Target, an ArsA HSP20-like domain-containing protein from Sulfolobaceae: MPAFRDLDELIKNLIKKEEEKLRRIEEEFEKEFKGFSSPLYSFRETDESYEYLIDMPKANLSTLKVESRPRKLYIACKTKDGKEYRLNITLPEDADPATMDVSKAKWLLKVTIKKRK

Starting binder, a 126-residue nanobody: EVQLVESGGGLVQAGGSLRLFCAASGFTDTYYILAWLRQAPGKRREWVADISRSGSAKYADSVKDRFTISRDNAKNTVSLQMNSLKPEDTAIYFCARSHASVGPDDDDIDGAYDYWGQGTQVTVSS

Computed backbone of the complex, before any changes:
Amino acid sequence: MPAFRDLDELIKNLIKKEEEKLRRIEEEFEKEFKGFSSPLYSFRETDESYEYLIDMPKANLSTLKVESRPRKLYIACKTKDGKEYRLNITLPEDADPATMDVSKAKWLLKVTIKKRK
Amino acid sequence: EVQLVESGGGLVQAGGSLRLFCAASGFTDTYYILAWLRQAPGKRREWVADISRSGSAKYADSVKDRFTISRDNAKNTVSLQMNSLKPEDTAIYFCARSHASVGPDDDDIDGAYDYWGQGTQVTVSS
Repeated sequence: MPAFRDLDELIKNLIKKEEEKLRRIEEEFEKEFKGFSSPLYSFRETDESYEYLIDMPKANLSTLKVESRPRKLYIACKTKDGKEYRLNITLPEDADPATMDVSKAKWLLKVTIKKRK
Repeated sequence: EVQLVESGGGLVQAGGSLRLFCAASGFTDTYYILAWLRQAPGKRREWVADISRSGSAKYADSVKDRFTISRDNAKNTVSLQMNSLKPEDTAIYFCARSHASVGPDDDDIDGAYDYWGQGTQVTVSS
């Protein structure tokens, strides 16, 4: 077997191993989101940051939960009529989750995350 | 169990200073906003200040430049330094938690917070 085939197979196996790790993480999140509504959102990029505007009509904001994970933004909130919004957004590679700030006006959330240098 | 416990209230003369503390325990969430609100007798609860995990702080216009909110994430505490106190600052001061900065313009501030402390009395005499 040529040496190029052996190297190509090694690279493919490393890529497959990393893809399988990511798939397991995504499957765990997908199980948590099954059977929930996804709210509408918009995305805007400024020179320094990423901004997400998330619209959750009828939300009971005392139940709001916002978390960041590696390259993920997780949002959950129950509605006043007994349903639940859930949203999982993949963040850009240069987003810095440690800078996340969240504010609200009624049912509209604004999430701002600054870019890394 | 999630708990918020306020301390540092008391009686102070106008022009004086107080520092309030809030100890948070039992939180498992990694992102939350900590806030101070106040309620004078016979009045609606008023948003005073809040602070994000990153240290971004906001203040009501009535306390701007006199009050400073600070947060220690390692100790799970928030404090409110209150300077140049006026008699109209007399109220019960509450520590509260949310997942978003609320600000002064929210028409249902009580409905925005998932956990509340029991409050600490601040009385400012003339």

The site lay mainly along two strands of the target, Lys65 to Glu67 and Asp101 to Lys104, with neighbouring Ser62, Leu64 and Met100. It mixed hydrophobic side chains, charges and accessible backbone. The nanobody's CDR3 touched both strands, CDR1 supplied Asp29 and Tyr31, and CDR2 serines hydrogen-bonded to target Asp101. Numbering is sequential along each chain, not by an antibody scheme.

All structures and binding effects here were computed, not measured. Each mutant was compared with its parent, the best design up to that point.

## Mutant 1: Ala100 and Asp106

Valine in place of Ala100, with glutamate in place of Asp106: a predicted improvement on the parent. The alanine had rested on target Val102, Ser103 and Lys104. Valine kept these and also reached Leu61, Leu64 and Leu109, plausibly filling a hydrophobic hollow between the strands. Glutamate preserved the aspartate's salt bridge to target Lys104. This mutant alone could not apportion the credit, and both replacements were carried forward.

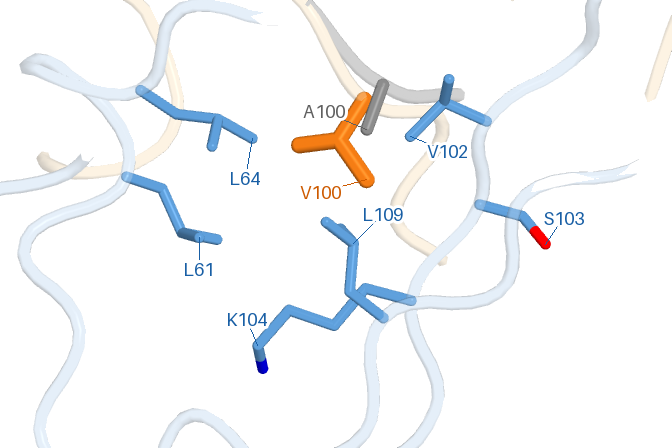
Valine (orange) in place of Ala100 (gray), with target Leu61, Leu64, Val102, Ser103, Lys104 and Leu109 in blue. The close-ups each come from a single predicted structure, whose polar contacts are dashed; the discussion ignores those that don't recur across predictions.

## Mutant 2: Tyr31

Swapped into the parent, phenylalanine in place of Tyr31 boosted predicted binding. Removing the hydroxyl cost a hydrogen bond to the backbone of target Val102, but the ring stayed against Met100 and Val102 and exchanged Asp101 for Val66, a more uniformly hydrophobic setting. Target Asp101 also lost its hydrogen bonds to binder Ser52 and Ser54 and gained a salt bridge with binder Lys58. Either rearrangement could have helped. This became the parent.

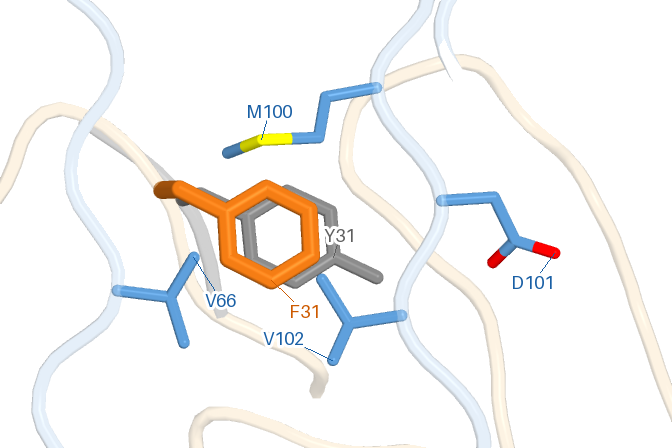
Phenylalanine in place of Tyr31, beside target Val66, Met100, Asp101 and Val102.

## Mutant 3: Ser54

Valine in place of Ser54 was worth a look, because it impaired modelled binding. The serine had only grazed target Ala98, Thr99 and Met100. Valine settled against Thr99, but the bridge from binder Lys58 to target Asp101 disappeared, apparently a poor trade. Serine was retained.

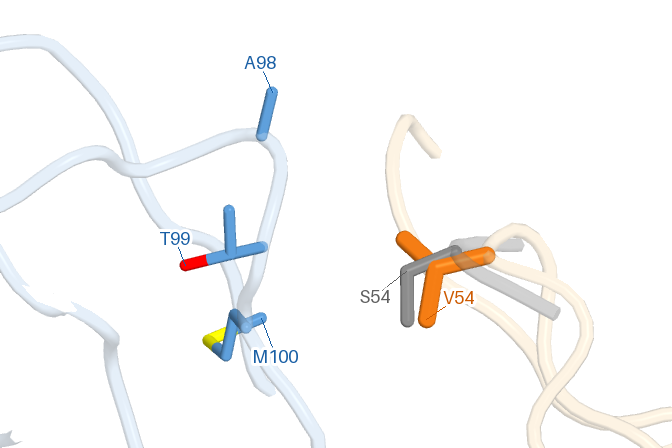
Valine in place of Ser54, near target Ala98, Thr99 and Met100.

## Mutant 4: Asp114

Glutamine in place of Asp114: a large predicted regression from the parent. The aspartate had scarcely met target Ser62, whereas glutamine lay against it and hydrogen-bonded to the backbone of target Leu64. These added contacts did not explain the loss, which may instead have come from removing a negative charge.

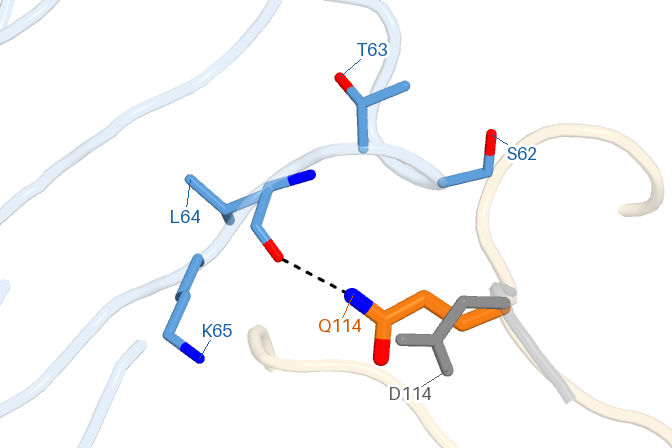
Glutamine in place of Asp114, with target Ser62, Thr63, Leu64 and Lys65.

## Mutant 5: Arg97

Introduced into the parent, glutamine in place of Arg97 severely impaired predicted binding. The arginine sat near target Lys65, so neutralising it might have relieved repulsion, yet the mutant could not be placed reliably on the target. Arginine at the base of CDR3 often supports the loop's shape, and perhaps it did so here.

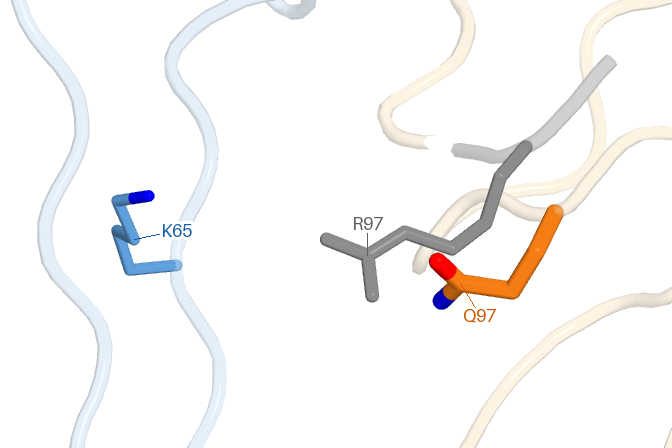
Glutamine in place of Arg97, with target Lys65.

## Mutant 6: Lys58

Arginine in place of Lys58 deserved attention, because it weakened computed binding. Despite keeping the charge, arginine lost the salt bridge to target Asp101 and merely brushed Ser103. Binder Ser52, Ser54 and Ser56 hydrogen-bonded to Asp101 instead, seemingly without making up the difference. The bulkier guanidinium group may not have fitted where lysine's amine did.

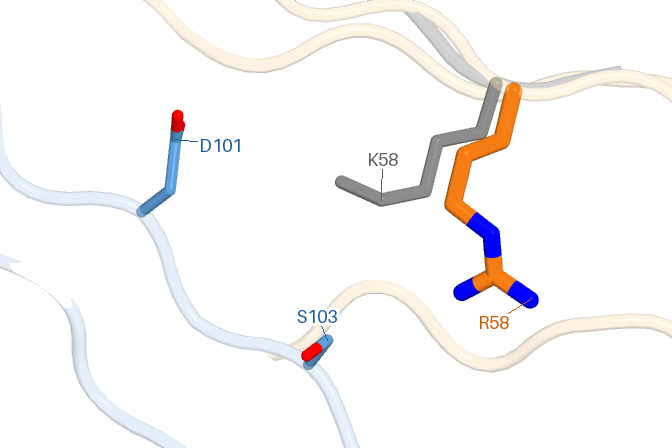
Arginine in place of Lys58, with target Asp101 and Ser103.

## Mutant 7: Asp114

Threonine in place of Asp114: a steep fall from the parent in predicted binding. Threonine turned a marginal contact with target Ser62 into a hydrogen bond to its backbone, and binder Ser101 gained a backbone bond to target Lys104. However, binder Asp29 lost its salt bridge to target Lys65. As with glutamine, new hydrogen bonds seemed a poor substitute for the carboxylate.

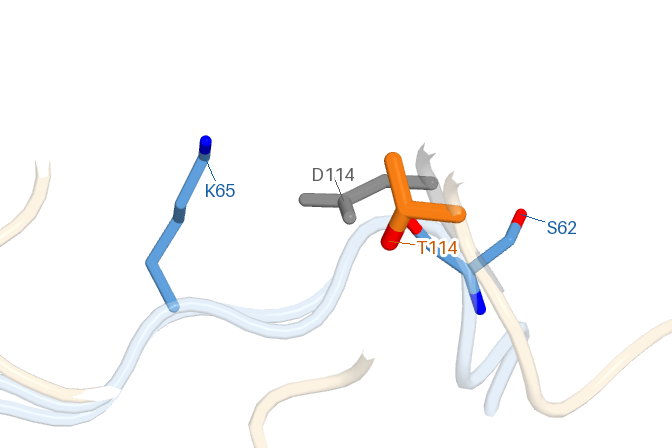
Threonine in place of Asp114, with target Ser62 and Lys65.

## Mutant 8: Lys58 and Glu106

Swapped into the parent together, tyrosine in place of Lys58 and aspartate in place of Glu106 greatly impaired modelled binding. Tyrosine lay against target Asp101 and hydrogen-bonded to it, but offered no opposing charge. The shorter aspartate lost glutamate's packing and salt bridge with target Lys104 and found no lasting partner. Losing both ion pairs probably mattered, though their shares could not be separated.

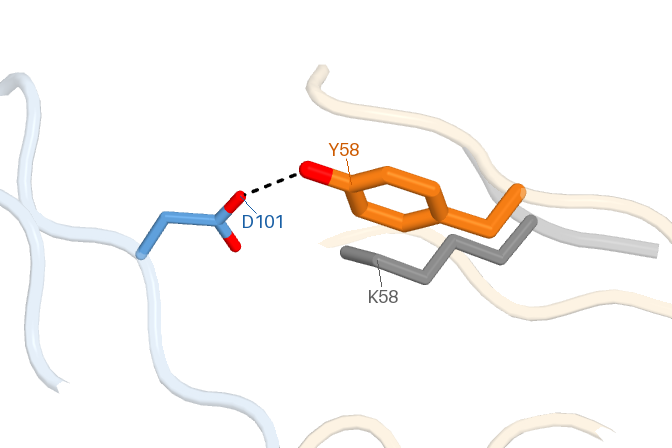
Tyrosine in place of Lys58, beside target Asp101.

## Mutant 9: Thr30 and Lys58

Aspartate in place of Thr30, with tyrosine in place of Lys58, merited a look because it reduced predicted binding. Position 30 remained peripheral, skimming target Arg69 instead of Glu67 and Ser68. Tyrosine again replaced the salt bridge to target Asp101 with a hydrogen bond. The smaller loss than in the previous mutant hinted that binder Glu106 was useful, although neither mutant isolated a replacement.

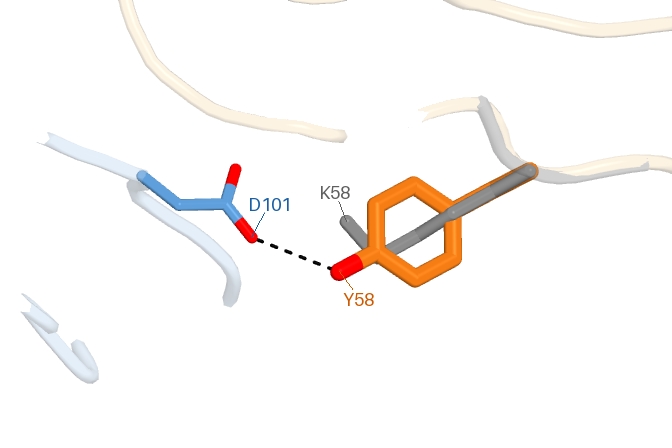
Tyrosine in place of Lys58, shown with target Asp101.

## Mutant 10: Val100

Alanine in place of Val100: a computed regression from the parent. Alanine still touched target Val102 and Ser103 but gave up the packing against Leu64, Lys104 and Leu109. A backbone hydrogen bond gained between binder Ser101 and target Lys104 did not compensate. This reversion isolated the valine and supported the idea that its extra hydrophobic bulk helped.

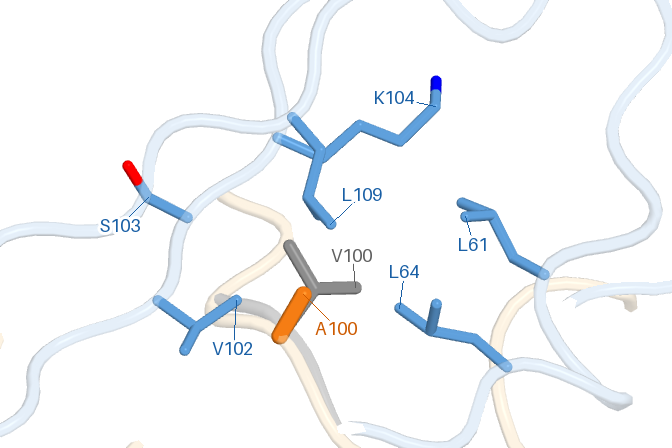
Alanine in place of Val100, among target Leu61, Leu64, Val102, Ser103, Lys104 and Leu109.

## Mutant 11: Thr30

Put into the parent, serine in place of Thr30 left predicted binding essentially unaltered. Both residues made only glancing contact with target Glu67 and Ser68, so threonine's methyl group probably contributed little. The parent kept threonine.

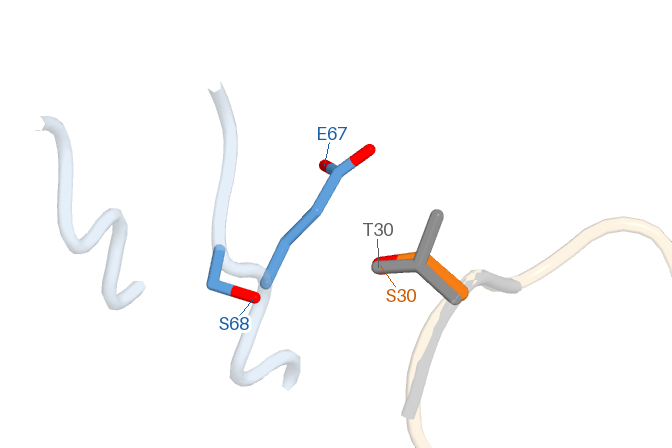
Serine in place of Thr30, near target Glu67 and Ser68.

## Mutant 12: Phe31

Methionine in place of Phe31 was of interest because it sharply impaired modelled binding. The ring had covered target Val66, Met100 and Val102, and without it no trustworthy arrangement of the complex emerged. Hydrophobicity alone seemed insufficient: this patch may have needed the flat, rigid surface that phenylalanine and tyrosine share.

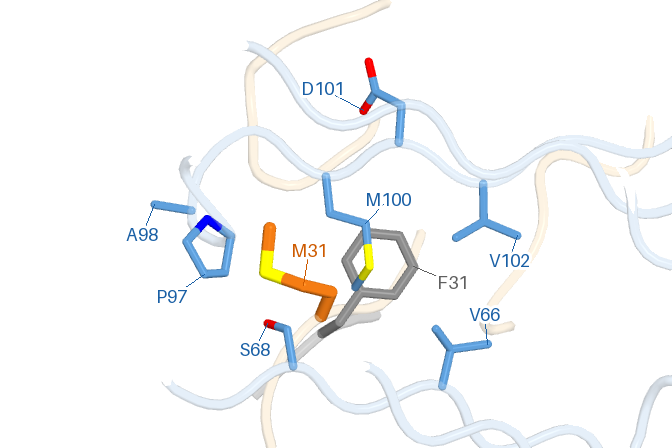
Methionine in place of Phe31, with target residues including Val66, Met100 and Val102.

## Mutant 13: Ser101

Methionine in place of Ser101: a predicted step back from the parent. The backbone hydrogen bond to target Val102 survived, but the packing against Ser103 did not. Target Asp101 also lost its bridge to binder Lys58 and took a hydrogen bond from binder Ser54. A long side chain may have been awkward where the backbones ran so close.

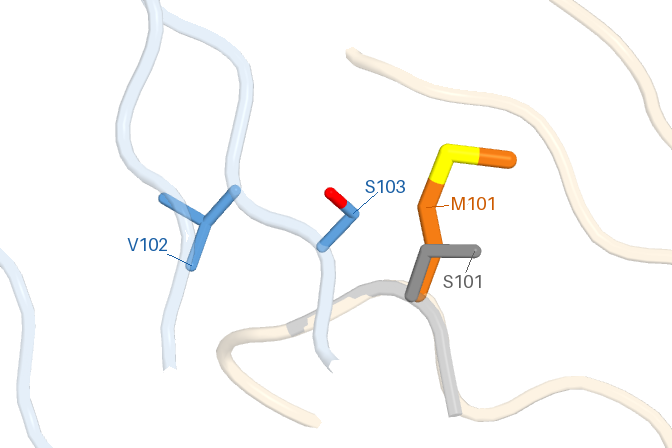
Methionine in place of Ser101, beside target Val102 and Ser103.

## Mutant 14: His99

Swapped into the parent, phenylalanine in place of His99 strengthened predicted binding. Histidine had lain against target Leu64 and Lys65 and hydrogen-bonded to the backbone of Val66. Phenylalanine gave up that bond and packed against Val66 as well as Leu64 and Lys65. A larger, nonpolar ring probably better suited the leucine, the valine and the lysine's aliphatic stem. This became the parent.

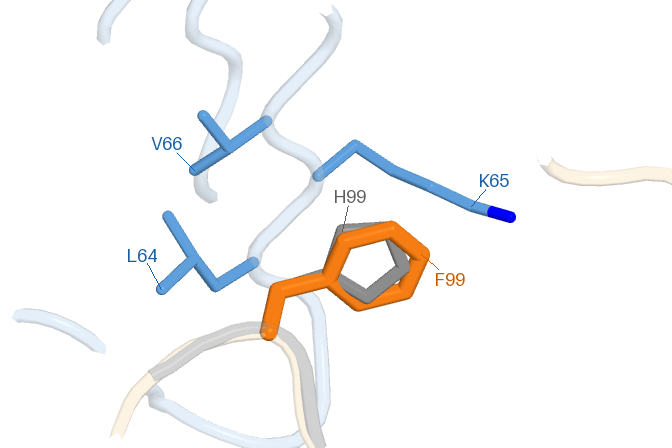
Phenylalanine in place of His99, against target Leu64, Lys65 and Val66.

## Mutant 15: Ile33

Leucine in place of Ile33 was worth noting, because it made no appreciable difference to computed binding. Isoleucine had only just reached target Val102, and leucine made no persistent contact, suggesting there was little to lose. Isoleucine stayed.

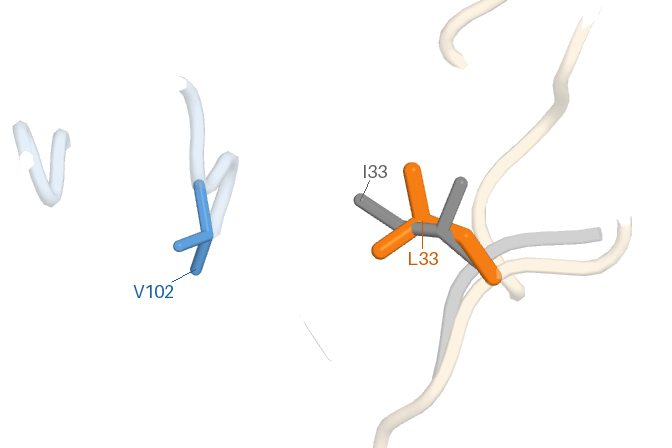
Leucine in place of Ile33, with target Val102.

## Mutant 16: Asp114

Asparagine in place of Asp114: a predicted regression from the parent. Asparagine sat more firmly against target Ser62, and binder Arg97 no longer lay near target Lys65, so the contacts gave no obvious reason. Every neutral replacement tried here had fared worse, with the closest in shape costing least. The carboxylate may have steadied the base of CDR3, perhaps by balancing Arg97.

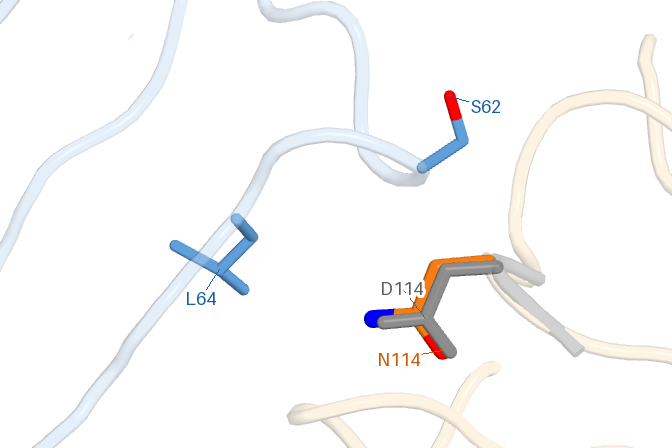
Asparagine in place of Asp114, with target Ser62 and Leu64.

## Mutant 17: Phe99 and Ser101

Introduced together into the parent, tyrosine in place of Phe99 and aspartate in place of Ser101 severely impaired predicted binding. No dependable model of the complex resulted, so there were no new contacts to compare. A hydroxyl near target Leu64 and Val66, or a charge beside the backbone pairing with target Val102, could have been costly to bury, but neither could be singled out.

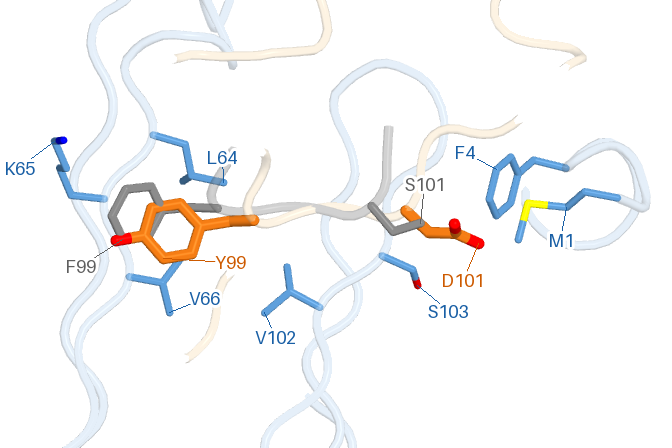
Tyrosine in place of Phe99 and aspartate in place of Ser101, with target residues including Leu64, Lys65, Val66, Val102 and Ser103.

## The resulting design

The best design overall was mutant 14: EVQLVESGGGLVQAGGSLRLFCAASGFTDTFYILAWLRQAPGKRREWVADISRSGSAKYADSVKDRFTISRDNAKNTVSLQMNSLKPEDTAIYFCARSFVSVGPDEDDIDGAYDYWGQGTQVTVSS

It carried Phe31, Phe99, Val100 and Glu106, had a confidently modelled interface, and was predicted to bind far better than the starting nanobody.

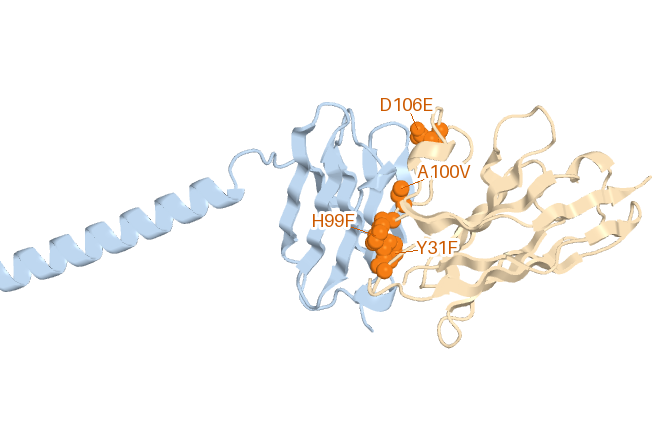
The whole final complex, with the target pale blue, the binder pale orange and the side chains that differ from the start as orange spheres.

The predictions favoured a hydrophobic centre spanning both target strands. That meant phenylalanine at binder position 31 against target Met100 and Val102, phenylalanine at 99 along target Leu64 to Val66, and valine at 100 reaching target Leu64, Val102 and Leu109. Small binder residues, Ser101 and Gly111, made backbone hydrogen bonds to target Val102 and Ser62 respectively.

Around that centre, the favoured design paired binder Asp29 with target Lys65, binder Lys58 with target Asp101, and binder Glu106 with target Lys104, although glutamate's advantage over aspartate was never isolated. The predictions also favoured keeping binder Arg97 and Asp114, however unpromising their contacts looked, while positions 30 and 33 tolerated conservative replacements. They argued against methionine at 31 or 101, shrinking Val100, neutralising 97 or 114, and gaining a hydrogen bond or a little packing at the expense of a salt bridge.